User: What is this target, and where does the binder sit on it?

Target sequence: MPTFTSSEVVVQRQLDAYNAKNLNAWLATYADNAKQFELGGALLAQGHEAIRARTAPRFAEPNLQAILLKRVVMGNVVVDHEDVIRTFPEGPGRVELVCVYVVEEGKIQSASFSIGPQVLTPPG

Starting binder sequence: HKKEKKIKELEKIIEELDEIIKELIKEVLKLVKIRQEIEKNAPPDDPKAKKILEEIKEGIDKLFKIIVGIFRIIAELDEEIEELEKELQ

Co-folded model of the target and the binder:
């Protein structure tokens, strides 16, 4: 028996699609006019076209993986603490991420991100 | 016995930290709403609005640093629980 709330189900589907690099399935979890923000409030993208354009380059990275460390659910708000494996222009590494998702009508209406500093994998 | 009691103590601490994160997120969301109302209603380039918006941004940034710190503490406690669970096997 699943223990996820409806908001958590949507956010988990988003994470699974991200890690499968399935851009269409990932984008389908966002509402048509959804917004992405930096946690300080700066608008990063609005609507499927902009959200797709912002994320598509990430899916080209060879080792992309978002590792969920902890999830806190508050009704229709889901907060994910993640460690994301990235390939930066400077080389492979990781970034710590906190994501705040607001889910309504079975879709992510807004996603706010706090993006920590990149930590490059030492050469070796 | 002693390790099982310690695990339960750590799990209780994590539950309390989860609740603190929830309260801090509520405060962040309140500040976001106030920011949105000011941005909607204030004239462009209003110096009083700009000052209030900067104070709100600083408040959100401070709350967020605390939230991230708590998440890192939880990660450390989860590691300690995993080590104790290995020792019980």
């Amino acid at each position: 028996m699943p223990t996820f709330t409806s908001s958590e189900v949507v956010v988990q589907r988003q994470l699974d699609a991200y890690n499968a690099k399935n851009l269409n399935a990932w984008l389908a979890t966002y509402a048509d006019n959804a917004k992405q923000f930096e946690l300080g409030g700066a608008l990063l993208a609005q609507g499927h076209e902009a959200i797709r354009a912002r994320t598509a380059p990430r899916f080209a990275e060879p080792n992309l993986q978002a590792i969920l460390l902890k999830r806190v659910v508050m009704g229709n708000v889901v907060v994910d603490h993640e460690d994301v494996i990235r390939t930066f222009p400077e080389g492979p590494g990781r970034v710590e991420l906190v994501c705040v998702y607001v889910v309504e009508e079975g879709k992510i209406q807004s996603a706010s991100f706090s993006i920590g500093p990149q930590v490059l994998t030492p050469p070796g | 016995h002693k390790k099982e009691k310690k695990i339960k103590e750590l799990e209780k601490i994590i539950e309390e930290l989860d609740e603190i994160i929830k309260e801090l997120i509520k405060e962040v969301l309140k500040l976001v709403k106030i920011r949105q109302e000011i941005e909607k209603n204030a004239p462009p380039d209003d110096p009083k609005a700009k000052k209030i918006l900067e104070e709100i941004k600083e408040g959100i940034d401070k709350l967020f640093k605390i939230i991230v710190g708590i998440f890192r503490i939880i990660a450390e406690l989860d590691e300690e629980i995993e080590e104790l669970e290995k020792e019980l096997q």

Model: The target is a steroid delta-isomerase from a Polaromonas bacterium. The site is mostly a sheet face, with a hydrophobic patch including Val72, Met74, Val77, Val79 and Val98. Around it lie polar Lys70, Glu96 and Ser114, and a loop carrying Leu39, Gly40 and Gly41. The 89-residue minibinder lays two helices against this surface. All structures and outcomes here come from computation, and none is a measurement.

User: In the first round, does the D18E, I21F, R35K, F64Y variant bind less well than the starting design?

Model: Yes, it is predicted to bind far less well. Binder Arg35 hydrogen bonds to the backbone of target Gly40, whereas Lys35 hardly reaches that loop. Binder Tyr64 gains a hydrogen bond to target Ser114 but gives up Val98. Binder Glu18 keeps the salt bridge to target Lys70, and the bulkier Phe21 adds contact with target Val79. The lost contacts or crowding could be responsible. The starting sequence remains the working design, on which each round builds.

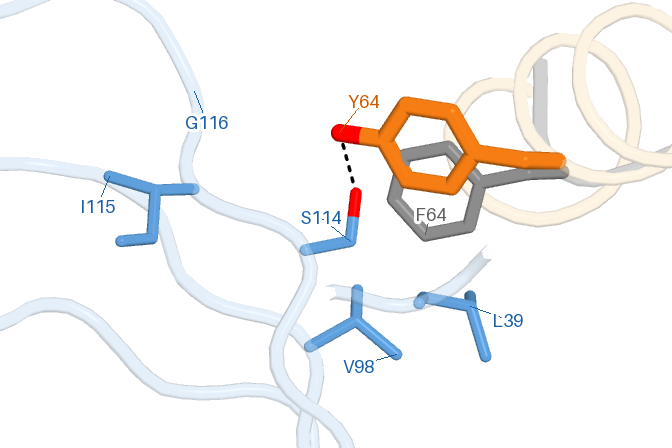
F64Y near target Leu39, Val98 and Ser114, with the old side chain gray, the new one orange and target residues blue. Only one of the repeated predictions is pictured each time, with dashes for its possible hydrogen bonds; the description keeps to bonds found in a majority of the models.

User: Is I25F with R35T predicted to strengthen or weaken binding?

Model: It is predicted to weaken it greatly, leaving no reliable placement for the binder. In the working design, Ile25 rests on target Met74 and Val79, where a phenyl ring may be too large. Threonine at binder position 35 is probably too short to reach the target's Gly40 backbone.

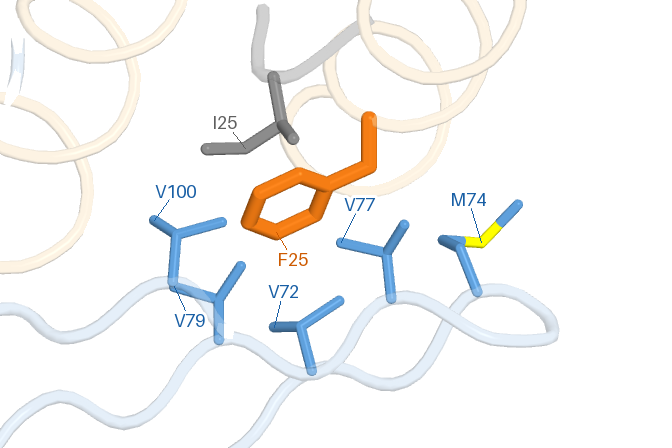
I25F beside target Met74, Val77 and Val79.

User: Say what L29A with F71N does to the interaction.

Model: It loosens the predicted interaction severely, and the binding geometry becomes uncertain. Binder Leu29 normally covers target Val77, while binder Phe71 lies among target Lys70, Val72, Val79, His81 and Val98. Small alanine and polar asparagine would strip hydrophobic surface from both helices, a plausible cause.

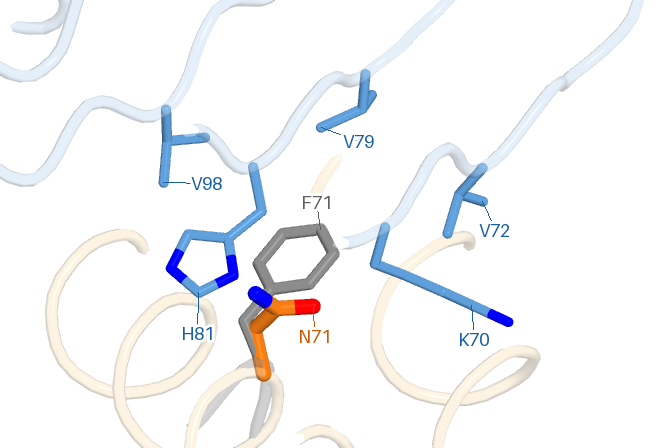
F71N, overlaid on the working design's pose, among target Val72, Val79, His81 and Val98.

User: Does the I14E, K22R, I25L, L29G variant bind less well than the working design?

Model: Yes, far less well in the prediction, which offers no dependable complex. Binder Ile14 only grazes the target, but Lys22, Ile25 and Leu29 together cover target Val72, Met74, Val77 and Val79. Glycine removes a packing side chain and tends to destabilize helices, making L29G a suspect, although its effect is not isolated.

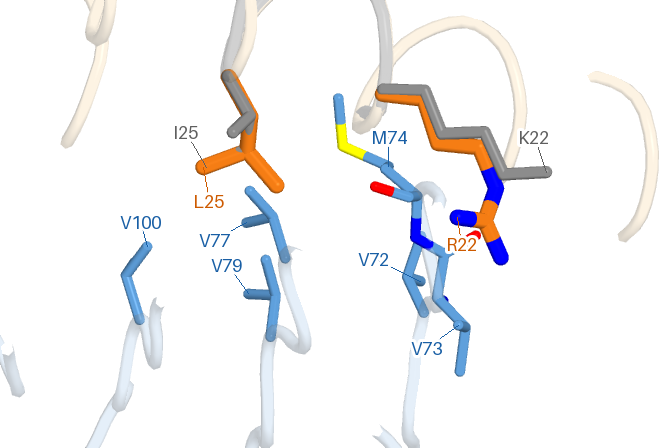
I25L and K22R, overlaid on the working design's pose, near target Val72, Met74 and Val79.

User: Should L29M, I60V, V68T and F71V together strengthen or weaken binding?

Model: They are predicted to weaken it sharply, and the new contacts cannot be trusted. The valines shorten binder Ile60, which meets target Leu39, and binder Phe71, which spans the sheet, so poorer packing is likely. The changes to binder Leu29, over target Val77, and to the lightly engaged Val68 may contribute.

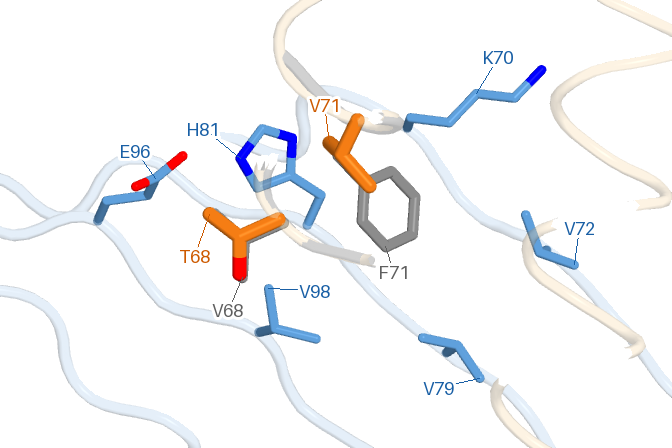
F71V and V68T, overlaid on the working design's pose, near target His81, Glu96 and Val98.

User: What does F71V with I74E do to the interaction?

Model: It loosens the modelled interaction, and the binder shifts. Of the old ring's target partners, Val71 keeps only His81. Binder Glu74 replaces packing against target Lys70 with a salt bridge, and binder Arg35 and Gln36 pick up target Glu104. Meanwhile, binder Ile25 trades target Val79 for Val77, and binder Phe64 leaves target Val98 and Ser114. The added polar contacts apparently cannot repay the lost packing.

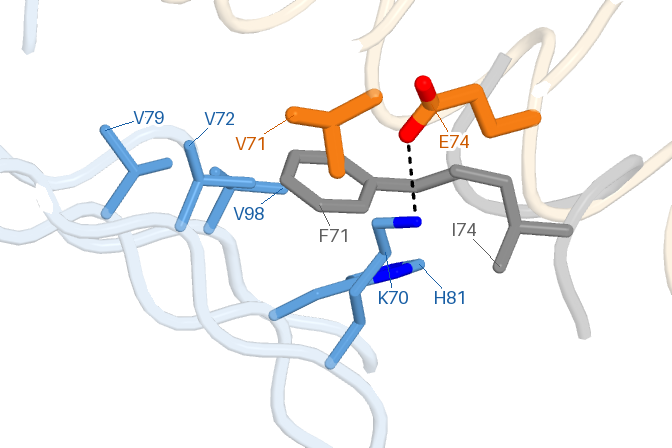
F71V and I74E beside target Lys70, Val72 and His81.

User: Does the R35L, F71P variant bind less well?

Model: Yes, predicted binding is far poorer, with no convincing docked arrangement. Leucine's side chain cannot make binder Arg35's hydrogen bond to target Gly40. Proline takes the binder's aromatic ring off the sheet and may also distort the second helix.

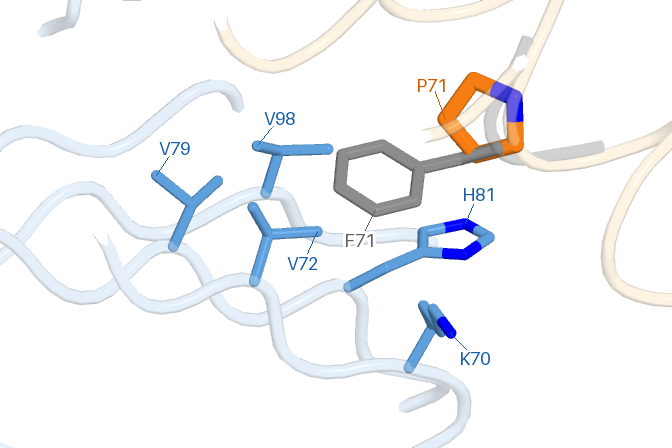
F71P, overlaid on the working design's pose, facing target Val72, Val79 and Val98.

User: Is R35Q with V68H expected to strengthen or weaken binding?

Model: It is expected to strengthen it, and both substitutions enter the working design. Binder Val68 only brushes target Glu96 and Val98. His68 packs against both and against Ser114, hydrogen bonding to Glu96 and to the serine's side chain and backbone. A ring with polar nitrogens suits this border between greasy and polar surface. Binder Gln35 keeps the bond to target Gly40, so histidine is the likelier source of the gain, though the pair is not separated.

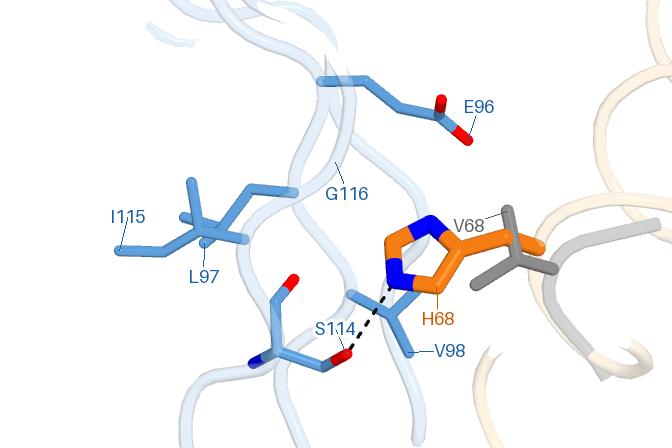
V68H beside target Glu96, Val98 and Ser114.

User: How does I14R with F71L affect the interaction?

Model: It loosens the computed interaction drastically, and no clear binding mode emerges. Leucine is hydrophobic, but may not fill the broad space that binder Phe71 occupies on the sheet. Arginine at binder position 14 could also bring positive charge close to target Lys70.

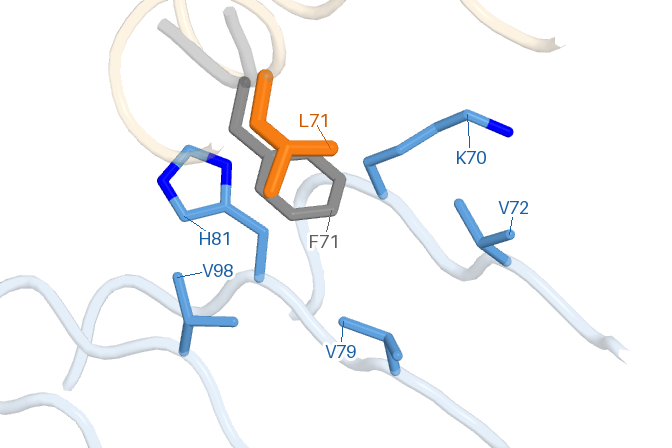
F71L among target Lys70, Val72, Val79, His81 and Val98.

User: Does the H68K, F71M variant bind less well than the working design?

Model: Yes, it is predicted to bind much less well, and its position on the target is unresolved. Lysine could in principle pair with target Glu96, but is unlikely to reproduce binder His68's packing and bonds around target Ser114. With methionine replacing binder Phe71, both rigid rings give way to flexible chains, which may fit the sheet poorly.

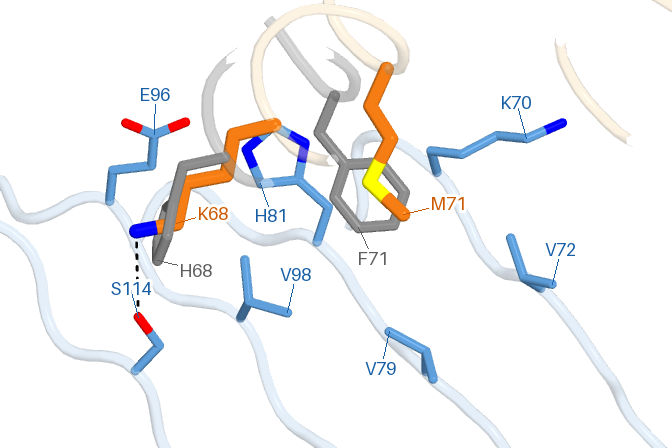
H68K and F71M near target His81, Glu96, Val98 and Ser114.

User: Would D18E with I67V strengthen or weaken binding?

Model: The pair is predicted to strengthen it and is carried forward. Binder Glu18 keeps aspartate's salt bridge to target Lys70, and its longer chain also leans on Val72. Binder Asp78 gains a salt bridge to that lysine, and binder Leu29 regains contact with target Val77. Binder position 67 has no lasting target contact before or after, so any effect there is probably indirect. D18E also appears in the first round's poor variant, a reminder that a group's outcome need not describe each member.

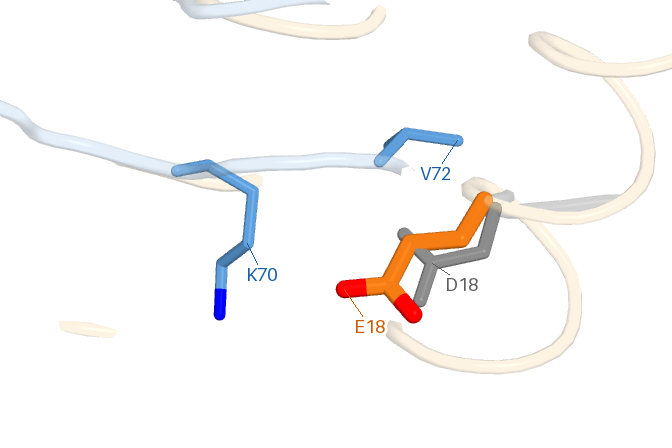
D18E beside target Lys70 and Val72.

User: Say what F71H with R72N does to the interaction.

Model: It greatly loosens the predicted interaction, with no trustworthy structure for the complex. Binder Arg72 forms a salt bridge with target Glu96 and touches Pro117, and short, neutral asparagine cannot keep that charge pairing. Histidine preserves a ring at binder position 71, but a smaller, more polar one that may suit the target's valines less.

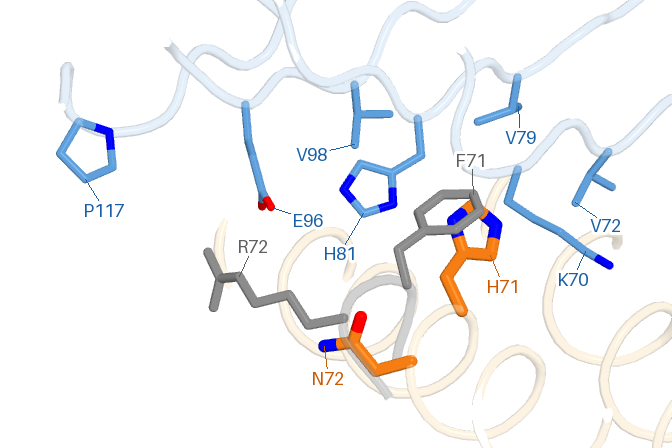
F71H and R72N near target Val79, Glu96, Val98 and Pro117.

User: Does the I14K, I21V, I60V, D61S variant bind less well?

Model: Yes, less well according to the prediction. Binder Lys14 puts a like charge near target Lys70, which loses its salt bridge with binder Asp78. Binder Val60 only skims target Leu39 and Gly40, where isoleucine packs, and binder Phe64 loses target Val98. Binder positions 21 and 61 make little or no contact either way. Repulsion and thinner packing are both plausible causes.

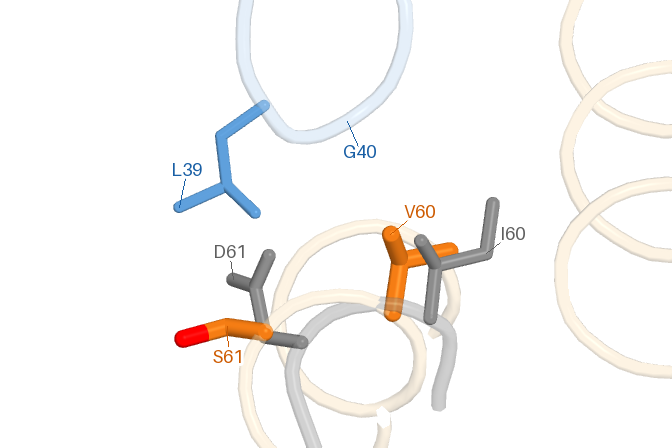
I60V and D61S beside target Leu39 and Gly40.

User: Is H68V with F71Y predicted to strengthen or weaken binding?

Model: It is predicted to weaken it heavily, and the binder finds no definite seat. Valine removes binder His68's hydrogen bonds to target Glu96 and Ser114. Yet the starting design docks with Val68, so suspicion also falls on binder Tyr71, whose hydroxyl may be hard to accommodate against the hydrophobic patch.

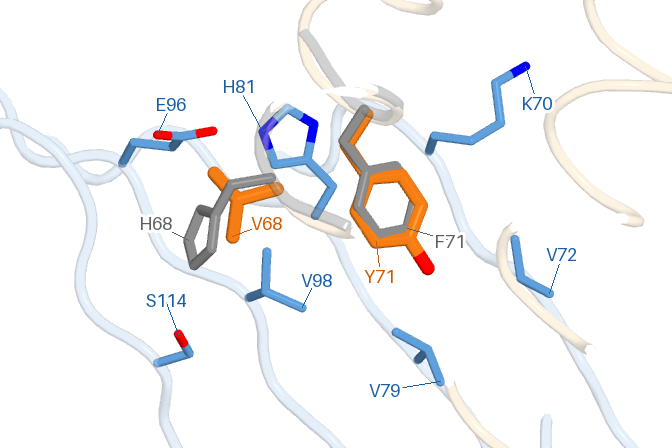
F71Y and H68V, overlaid on the working design's pose, near target Val79, Glu96 and Ser114.

User: What does F64A with D78W do to the interaction?

Model: Nothing notable; the predicted interaction holds, and the working design stays unchanged. Alanine gives up most of binder Phe64's contact with target Leu39, Val98, Val100 and Ser114, and tryptophan loses binder Asp78's salt bridge. New packing by binder Glu18, Val28 and Gln35, on target Lys70, Leu39 and Gly40 respectively, may compensate, though the contacts do not fully explain this tolerance.

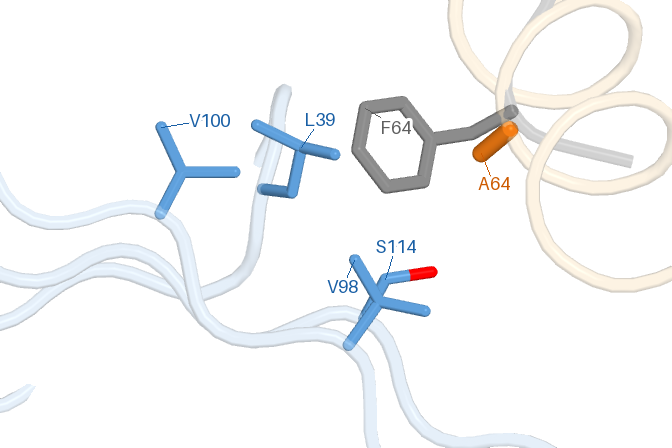
F64A facing target Leu39, Val98, Val100 and Ser114.

User: Does the V28L, I74E variant bind less well than the working design?

Model: Yes, its modelled binding is weaker. Binder Leu28 loses valine's faint touch on target Leu39, and binder Ile60 also leaves that leucine, although other contacts appear. Binder Glu74 lies against target Lys70 as isoleucine does, without forming a salt bridge. No clear cause stands out, but this substitution again accompanies a decline.

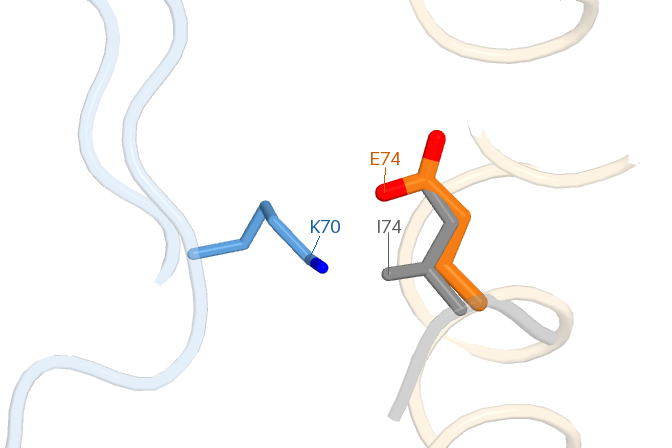
I74E beside target Lys70.

User: Are E27P, V32Q, D61H and F64M together expected to strengthen or weaken binding?

Model: They are expected to strengthen it, and all join the working design. Unlike valine, binder Gln32 reaches the target, resting on Leu39 and hydrogen bonding to Ser112. Binder His61 bonds to the backbone of target Leu39 and Gly40, where aspartate scarcely makes contact. Binder Met64 retains target Leu39, Val98 and Ser114 but not Val100. Binder Gln35 moves its backbone bond from target Gly40 to Gly41, while binder Val28 and Gln36 meet target Leu39 and Phe37. A fuller grip on the loop probably explains the gain. Binder Pro27 makes no steady contact, so nothing shows that a proline in this helix helps.

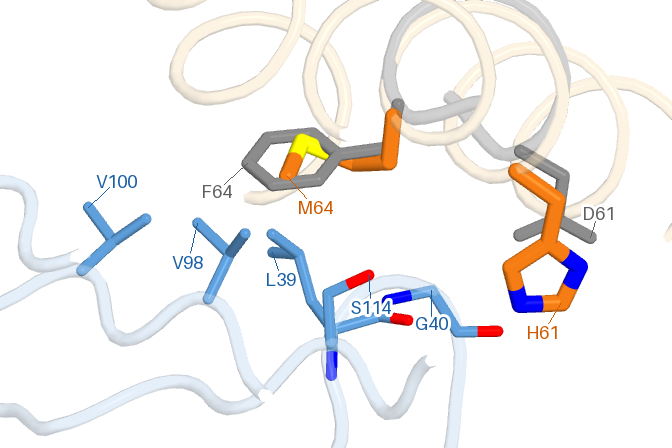
F64M and D61H near target Leu39, Gly40, Val98 and Ser114.

User: Which design comes out best overall?

Model: The latest working design does, with far better predicted binding than the start and a confidently modelled interface. It carries D18E, E27P, V32Q, R35Q, D61H, F64M, I67V and V68H.

Final sequence: HKKEKKIKELEKIIEELEEIIKELIKPVLKLQKIQQEIEKNAPPDDPKAKKILEEIKEGIHKLMKIVHGIFRIIAELDEEIEELEKELQ

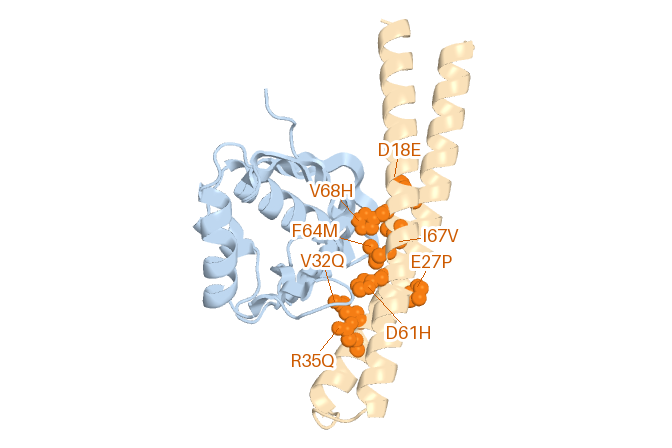
The final complex, with the target pale blue, the binder pale orange and side chains that differ from the start as orange spheres.

User: What does this target want from a binder?

Model: The predictions favor hydrophobic cover for the sheet, with binder Phe71 over target Val72, Val79 and Val98, and binder Ile25 and Leu29 around target Met74 and Val77. At the rim they favor matched polar groups. Binder Glu18 and Asp78 pair with target Lys70 while binder Ile74 packs against it, binder Arg72 pairs with target Glu96, and binder His68 links target Glu96 and Ser114. Near the target's Leu39 loop, they favor Ile60 for packing and long hydrogen bonding side chains such as Gln32, Gln35 and His61, all on the binder. Binder position 64 appears more forgiving and need not be aromatic.

They argue against shrinking the binder's packing residues, placing positive charge near target Lys70, or putting glutamate at binder position 74. Above all, they favor keeping binder Phe71: although it is never changed alone, every variant that replaces it is predicted to bind less well.